# Fitting a nanobody to the helical surface of mug57

A surface that mixes greasy and charged side chains poses a chemical problem: a binder has to cover the hydrophobic groups without leaving the charges cut off from water and unpaired. The largely helical site considered here, on the FAS1 domain-containing protein mug57 from Schizosaccharomyces pombe, is such a surface. The binder is a nanobody (VHH) of 124 residues.

Target sequence: FNQRPINMQEVREPRLFELLAETRDCNIFSELIMQFPDYVHLFQQKDQHITVLVPNDAAFQQCKVKPWAIEYKNGVAVKSTDIVHITEQQAQDNILKFVERHIITSSPIEWNNEYKTIDGTDVHVIKKEEEIYINESIHVLCRKKASNGEMWVLNATLSTPSIRE

Starting nanobody sequence: QVQLVESGGGLVQPGGSLRLSCAASGFTSNNYSINWVRQPPGKGLEWVSAISQSYSATYYADSVEGRFTIIRDNDKKMVYLQMTSLKTEDTAVYYCARVDVTRPPGDPEGVDPEGQGTQVTVSS

The two are predicted to dock like this:
């Protein structure tokens, strides 16, 4: 232990995907990302500057319509039929849109500014005293720094239906 | 009752190999991903590897890529973690875990508790 440096891995910050996968209260979002290897790979690239907006597991429990069960007609979300007959392809497309709705390809994020996610959803970030909100009502519960960006844990999902009426 | 049982840990020298096993029982479908996570002594959980429900997508943490291989055997309902070129920093309790995203959140069968884990010690 004389000349051996401290293990270099002990001073490295995890990449976004490792950070996400280690966050136990974000298991559902982690599993959704794992269906898309290109995005897992993106979250593991060292030269990225990405902000991932991650609803925690409790946020999914509060969803009235799950990401895989949304039907879209002419770009407008409609309530699912409560029937588990969404095709596998429709479920995958819904999940992909949902994942892309939660990724901003910039980091860091500035307050009182507007950003677009990969799926084109507008994200407006407001700081009120010590609290951070997205789109007026979504509370950012914590922010975690990764080597290639930031992971923001949210109390709710970003939903398209209320915007696209 | 859904259970995940880890086994295969042990004491091994640096450069050695081990294969961990994750046995799943009580599951009604194979439509789930399996993750391996580890907890080094005195540290928090660290994600290691995952195999998706499609079985064609495997993922690894940077620290283990090229050394560890995750393998799924559907006939035996087993997932393995083949570890080679082990280093002292791989010393940890290893756990397997799954989340079935095809079930509603809040469904007890959609989120599995972690098992007791299996100890891997890499020491000279």
């Amino acid at each position: 232990f004389n000349q051996r440096p401290i293990n270099m891995q002990e001073v490295r910050e995890p990449r976004l995907f490792e950070l996400l996968a280690e966050t136990r209260d974000c298991n559902i979002f982690s599993e959704l990302i794992m269906q898309f290897p290109d995005y897992v790979h993106l979250f593991q690239q060292k030269d990225q500057h990405i902000t991932v907006l991650v609803p925690n597991d409790a946020a999914f429990q509060q969803c009235k319509v799950k990401p895989w069960a949304i039907e879209y007609k002419n770009g407008v979300a409609v309530k699912s039929t409560d029937i588990v007959h969404i095709t596998e392809q429709q479920a995958q497309d819904n999940i992909l849109k949902f994942v892309e709705r939660h990724i901003i390809t910039s980091s860091p994020i500035e307050w009182n500014n507007e950003y677009k996610t990969i799926d084109g959803t507008d994200v407006h970030v407001i700081k009120k005293e010590e609290e951070i909100y997205i789109n007026e009502s979504i509370h950012v519960l914590c922010r975690k720094k990764a080597s290639n960006g930031e992971m923001w844990v949210l109390n709710a999902t970003l939903s398209t239906p209320s915007i696209r009426e | 009752q859904v259970q995940l049982v880890e086994s295969g840990g042990g004491l091994v020298q640096p450069g050695g190999s081990l294969r961990l096993s994750c046995a799943a029982s009580g599951f009604t479908s194979n439509n789930y991903s399996i993750n391996w996570v580890r907890q080094p002594p005195g540290k928090g959980l660290e994600w290691v590897s995952a195999i998706s429900q499609s079985y064609s997508a495997t993922y690894y943490a940077d620290s283990v890529e090229g050394r560890f291989t995750i393998i799924r055997d559907n006939d035996k309902k087993m997932v393995y973690l083949q570890m080679t070129s082990l280093k002292t920093e791989d010393t940890a309790v290893y756990y397997c875990a799954r989340v079935d995203v095809t079930r509603p959140p809040g469904d007890p069968e959609g989120v599995d508790p972690e098992g007791q884990g299996t100890q891997v010690t890499v020491s000279s």

Every complex here is a computed model, so every outcome is a prediction rather than a measurement. Residues are numbered sequentially along each chain, without an antibody numbering scheme. Each variant is built on and compared with the template, meaning the best design so far, which is initially the starting nanobody.

## 1. Positions 35 and 99

Will p.Asn35Tyr/p.Val99Tyr let the binder engage the target more strongly? No, the prediction is less strongly. In the template, binder Asn35 rests against target Met34, and binder Val99 against target Asn27 and Glu31, all in helices. With both tyrosines, the binder cannot be placed reliably. The rings may be too bulky, though neither can be blamed alone. The template stays.

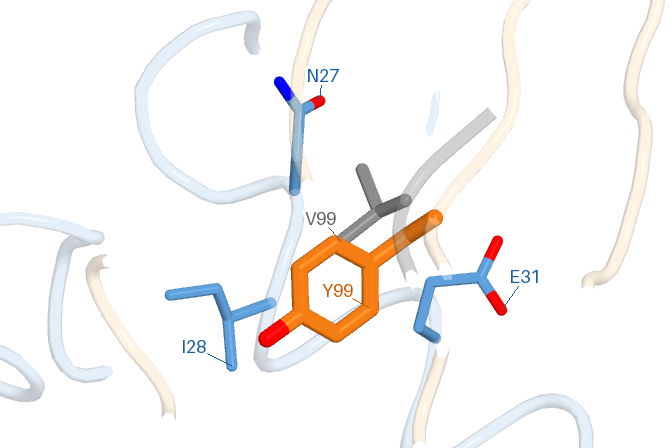
The p.Val99Tyr edit, with the old side chain in gray, the new one in orange and target Asn27, Ile28 and Glu31 in blue. In every panel, a dashed line is a polar contact in that particular model; the text goes by what most predictions agree on, which may be fewer bonds.

## 2. Position 99

Is it true that p.Val99Lys would impair recognition of the target? True, predicted recognition is impaired. Lysine might seem a natural partner for target Glu31, but valine's packing against Asn27 and Glu31 gives way to an uncertain binding arrangement. A long, charged chain probably fits poorly where a compact hydrophobic one sits. The template keeps Val99.

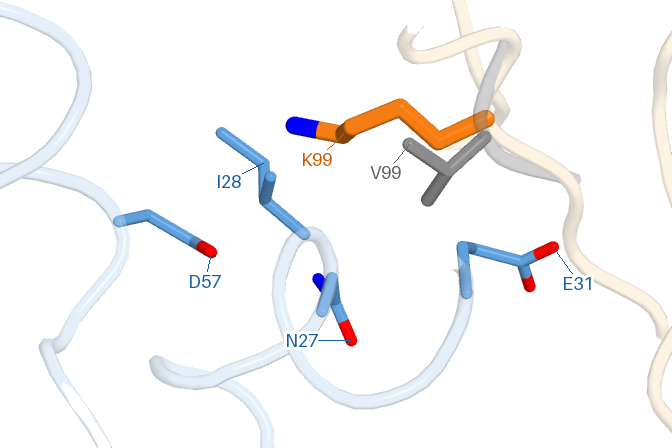
The p.Val99Lys edit with target Asn27, Ile28, Glu31 and Asp57.

## 3. Positions 35 and 52

In which direction does p.Asn35Ile/p.Ser52Trp shift affinity for the target? Downward; predicted affinity drops. Binder Asn35 lies against target Met34, which binder Ser52 only grazes, and the variant has no dependable placement. Losing a polar amide, adding a large indole, or both could be responsible. Neither edit is kept.

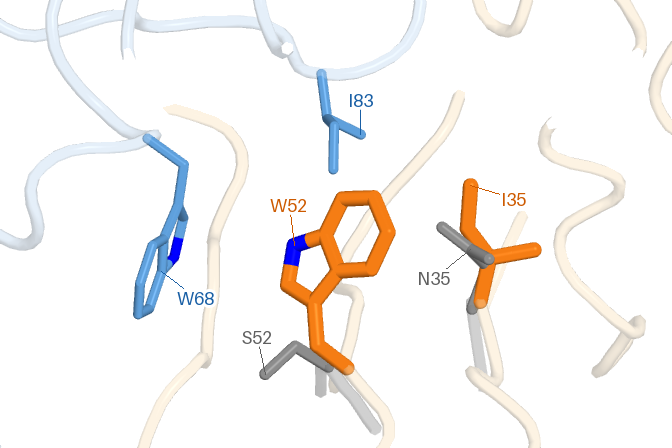
The p.Asn35Ile/p.Ser52Trp edits with target Trp68 and Ile83, the old binder overlaid on the new pose.

## 4. Position 50

Will p.Ala50Val give the binder a stronger hold on the target? No, a weaker hold is predicted. The methyl group of binder Ala50 meets target Met34, and with valine the modelled complex becomes uncertain. Valine suits methionine chemically, so the likelier problem is too little room for a branched side chain. Ala50 stays.

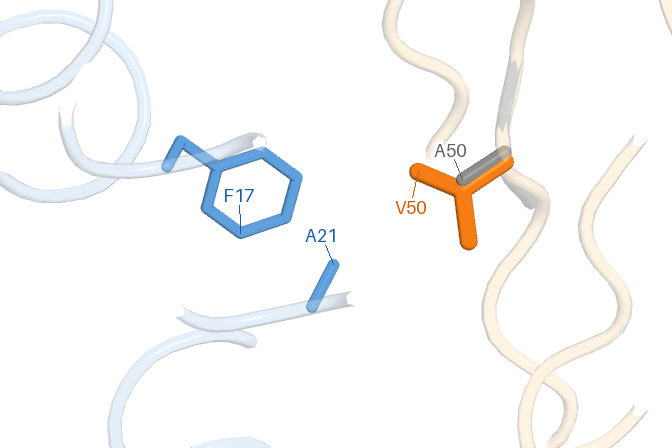
The p.Ala50Val edit with target Phe17 and Ala21, the old binder overlaid on the new pose.

## 5. Position 52

Would p.Ser52Arg impair recognition of the target? Yes, recognition is predicted to suffer. Binder Ser52 only brushes target Met34, yet arginine leaves the binder without a trustworthy position. A light contact evidently need not mean spare room, and a large cation may be unwelcome beside methionine. The template is unchanged.

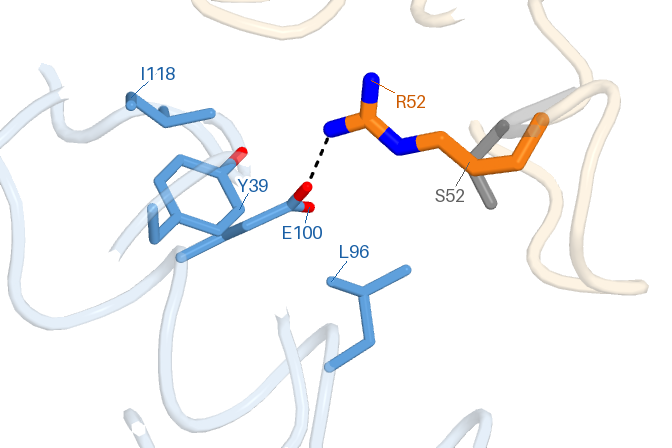
The p.Ser52Arg edit with target Tyr39, Leu96, Glu100 and Ile118, the old binder overlaid on the new pose.

## 6. Position 35

Which way does p.Asn35Leu move affinity? Downward; affinity is expected to fall. Binder Asn35 touches target Met34, an apparently good neighbour for leucine, but no reliable complex emerges. Because the two side chains are similar in size, the result suggests that the amide's polarity or flat shape matters. Asn35 is retained.

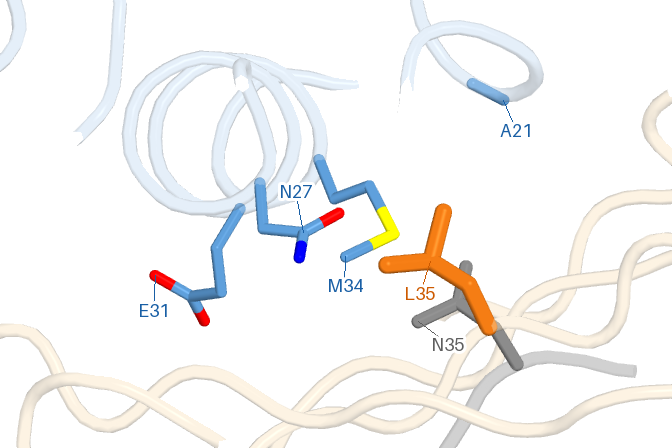
The p.Asn35Leu edit with target Ala21, Asn27, Glu31 and Met34.

## 7. Positions 57 and 59

Will p.Ala57Phe/p.Tyr59Val let the binder engage more strongly? No, modelled engagement is weaker. Binder Ala57 hardly reaches target Pro37, whereas binder Tyr59 lies across Met34, Pro37 and Val40 and hydrogen-bonds to the Met34 backbone. The variant's placement is uncertain. Losing the tyrosine is a plausible cause, although the added phenylalanine may contribute. Both edits are dropped.

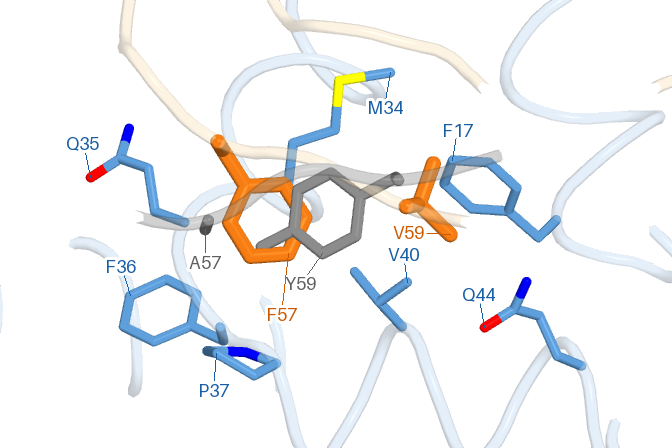
The p.Ala57Phe/p.Tyr59Val edits with target residues including Met34, Pro37 and Val40.

## 8. Positions 101 and 105

Is it true that p.Val101Ile/p.Pro105Ile would impair recognition? Not true; predicted recognition improves. Both positions lie in the binder's third antigen-binding loop, CDR3. Ile101 meets target Glu31 and Leu32, just as valine does. Pro105 contacts target Ile28, Lys66 and Trp68, while Ile105 keeps Lys66 and exchanges the others for Gln61.

The larger aliphatic chains may fill the surface better, and removing proline may let the loop adjust, but this variant cannot divide the credit. Both edits enter the template.

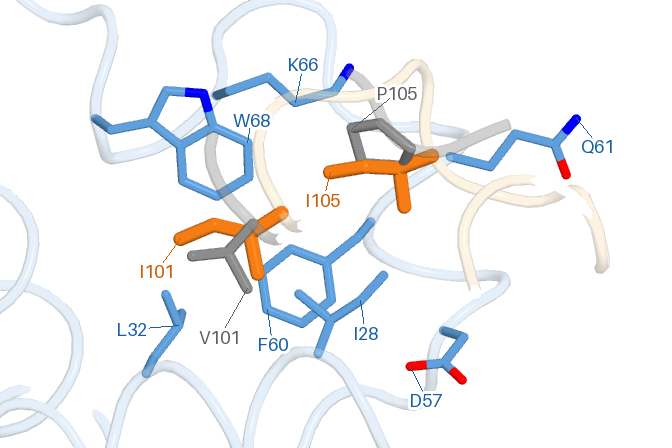
The p.Val101Ile/p.Pro105Ile edits with target residues including Ile28, Leu32, Gln61, Lys66 and Trp68.

## 9. Position 110

In which direction does p.Gly110Tyr shift affinity? Upward; predicted affinity rises by a large margin. Binder Gly110, late in CDR3, makes no consistent contact with the target, whereas tyrosine settles against Ile28 on a target helix. The ring probably covers a hydrophobic patch that glycine, having no side chain, cannot reach. Tyr110 is carried forward.

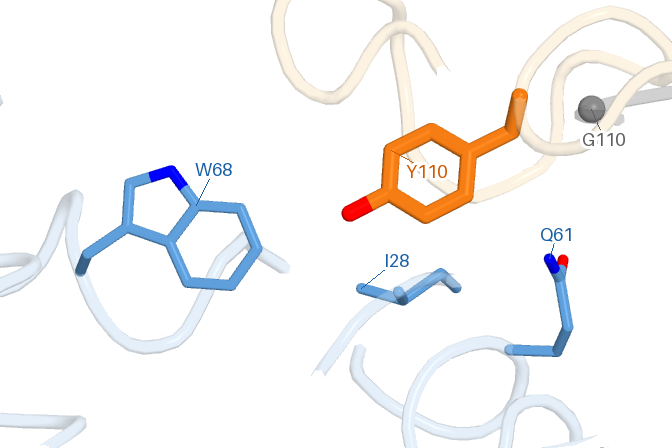
The p.Gly110Tyr edit with target Ile28, Gln61 and Trp68.

## 10. Position 33

Will p.Ser33His let the binder engage the target more strongly? No, the prediction is about as strongly. Binder Ser33 hydrogen-bonds to target Glu31. With histidine the binder sits differently, and His33 only skims target Tyr39 and Glu100. These contacts do not explain the even result, and the changed pose means histidine cannot be assumed to fit the original site. Ser33 stays.

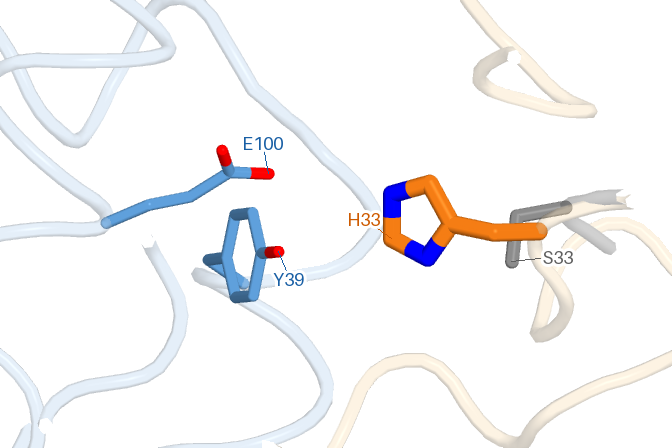
The p.Ser33His edit with target Tyr39 and Glu100, the old binder overlaid on the new pose.

## 11. Position 101

Would p.Ile101Trp impair recognition of the target? Yes, though the predicted loss is slight. Binder Trp101 keeps isoleucine's contacts with target Glu31 and Leu32 and adds Gln35, Trp68 and Ile95. Elsewhere, binder Asn35 and Lys43 gain hydrogen bonds to target Glu31 and Gln9, respectively, and binder Asp62 gains a salt bridge to target Lys46.

These gains do not account for the decline; perhaps accommodating the indole brings some strain. The template keeps Ile101.

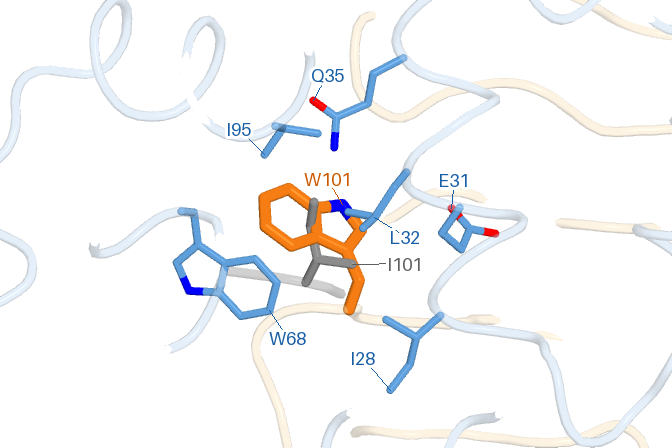
The p.Ile101Trp edit with target Ile28, Glu31, Leu32, Gln35, Trp68 and Ile95.

## 12. Position 101

Which way does p.Ile101Val move affinity? Downward; computed affinity drops. Restoring the binder's starting valine preserves contact with target Glu31 and Leu32 and adds Ile28. However, binder Ala50 loses touch with target Met34, and target Glu10 pairs with binder Lys43 while coming close to the like charge of binder Glu46.

Isoleucine's extra carbon may help seat the whole interface. Ile101 stays, and this single edit supports a contribution of its own, at least in the present template.

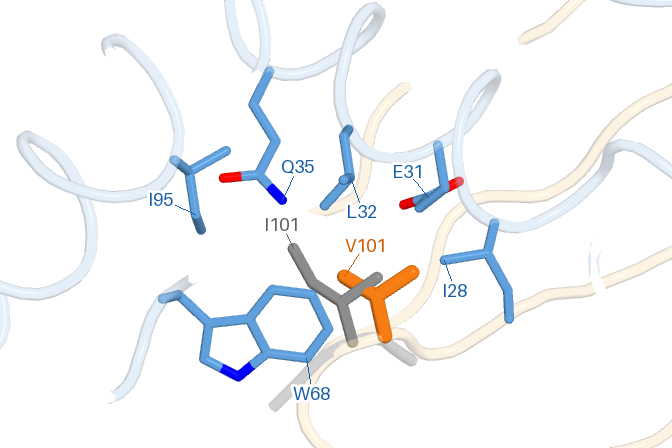
The p.Ile101Val edit with target Ile28, Glu31, Leu32, Gln35, Trp68 and Ile95.

## 13. Position 59

Will p.Tyr59Met strengthen the binder's hold on the target? No, the predicted hold is far weaker. Binder Tyr59 covers target Met34, Pro37 and Val40 and hydrogen-bonds to the Met34 backbone, and without it no convincing complex is modelled. Methionine, like the valine tried earlier, is hydrophobic but has neither ring nor hydroxyl, which suggests that greasiness alone is insufficient here. Tyr59 remains.

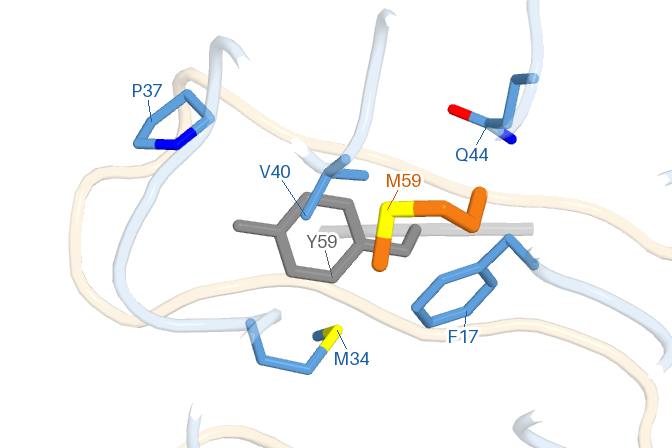
The p.Tyr59Met edit with target Phe17, Met34, Pro37, Val40 and Gln44.

## 14. Position 110

Is it true that p.Tyr110Trp would impair recognition? Not true; recognition is predicted to improve. Binder Trp110 retains tyrosine's contact with target Ile28 and extends to Gln61 and Trp68. Binder Val99 now also reaches target Ile28, and binder Ile105 reaches target Cys63 and Val65. In exchange, binder Tyr60 loses a backbone hydrogen bond to target Gln44, and binder Asp62 loses its packing against target Arg15 and its backbone hydrogen bond to Glu18.

The broader indole seems to span the target's helices and neighbouring loop well enough to outweigh those losses. Trp110 enters the template.

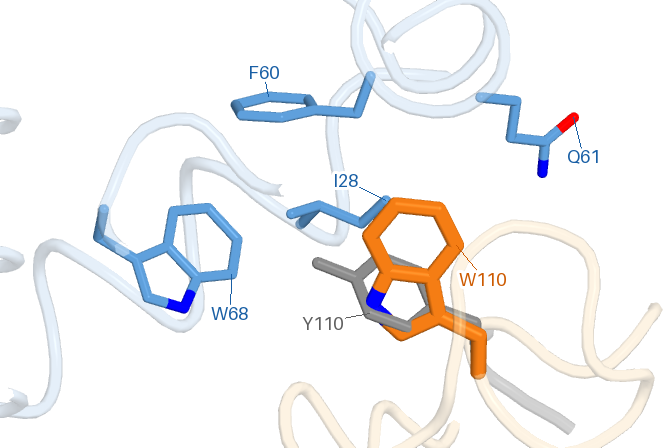
The p.Tyr110Trp edit with target Ile28, Phe60, Gln61 and Trp68.

## The resulting design

The best design overall is variant 14, which differs from the start by p.Val101Ile/p.Pro105Ile/p.Gly110Trp. It ranks far above the start in predicted binding, and its interface is modelled with confidence.

Final nanobody sequence: QVQLVESGGGLVQPGGSLRLSCAASGFTSNNYSINWVRQPPGKGLEWVSAISQSYSATYYADSVEGRFTIIRDNDKKMVYLQMTSLKTEDTAVYYCARVDITRPIGDPEWVDPEGQGTQVTVSS

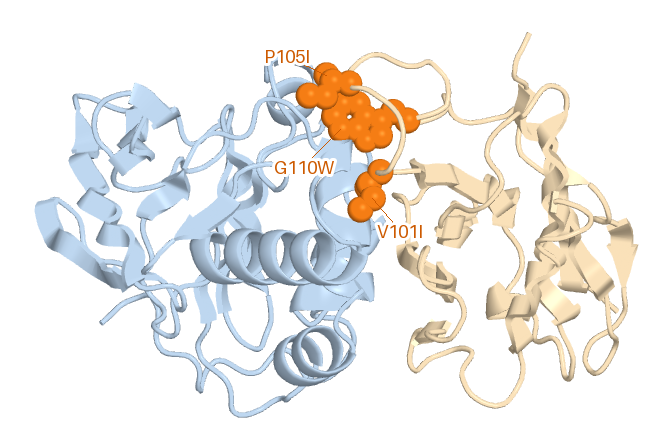
The whole final complex, with the target in pale blue, the binder in pale orange and the side chains that differ from the start as orange spheres.

## What mug57 wants from a binder

The predictions favor hydrophobic side chains at particular CDR3 positions. Binder position 110 does best with an aromatic ring against target Ile28, with tryptophan ahead of tyrosine. At 101, beside target Leu32, isoleucine is preferred plainly to valine and slightly to tryptophan. Binder Ile105 lies along the target loop at Cys63, Val65 and Lys66, although its separate contribution is untested.

Around target Met34, the predictions favor keeping binder Tyr59, with its ring and hydrogen bond, alongside small or polar residues at Asn35, Ala50 and Ser52. Compact binder Val99 suits the helix bearing target Asn27, Ile28 and Glu31. Binder Trp47 rests on target Phe17, Glu18, Ala21 and Glu22, and binder Asp62 forms a salt bridge with target Arg15, though no variant edits either.

The changes to avoid in the binder, on these predictions, are lysine at 99, arginine at 52, extra bulk at 50, a hydrophobic replacement for Asn35 and, above all, a non-aromatic replacement for Tyr59.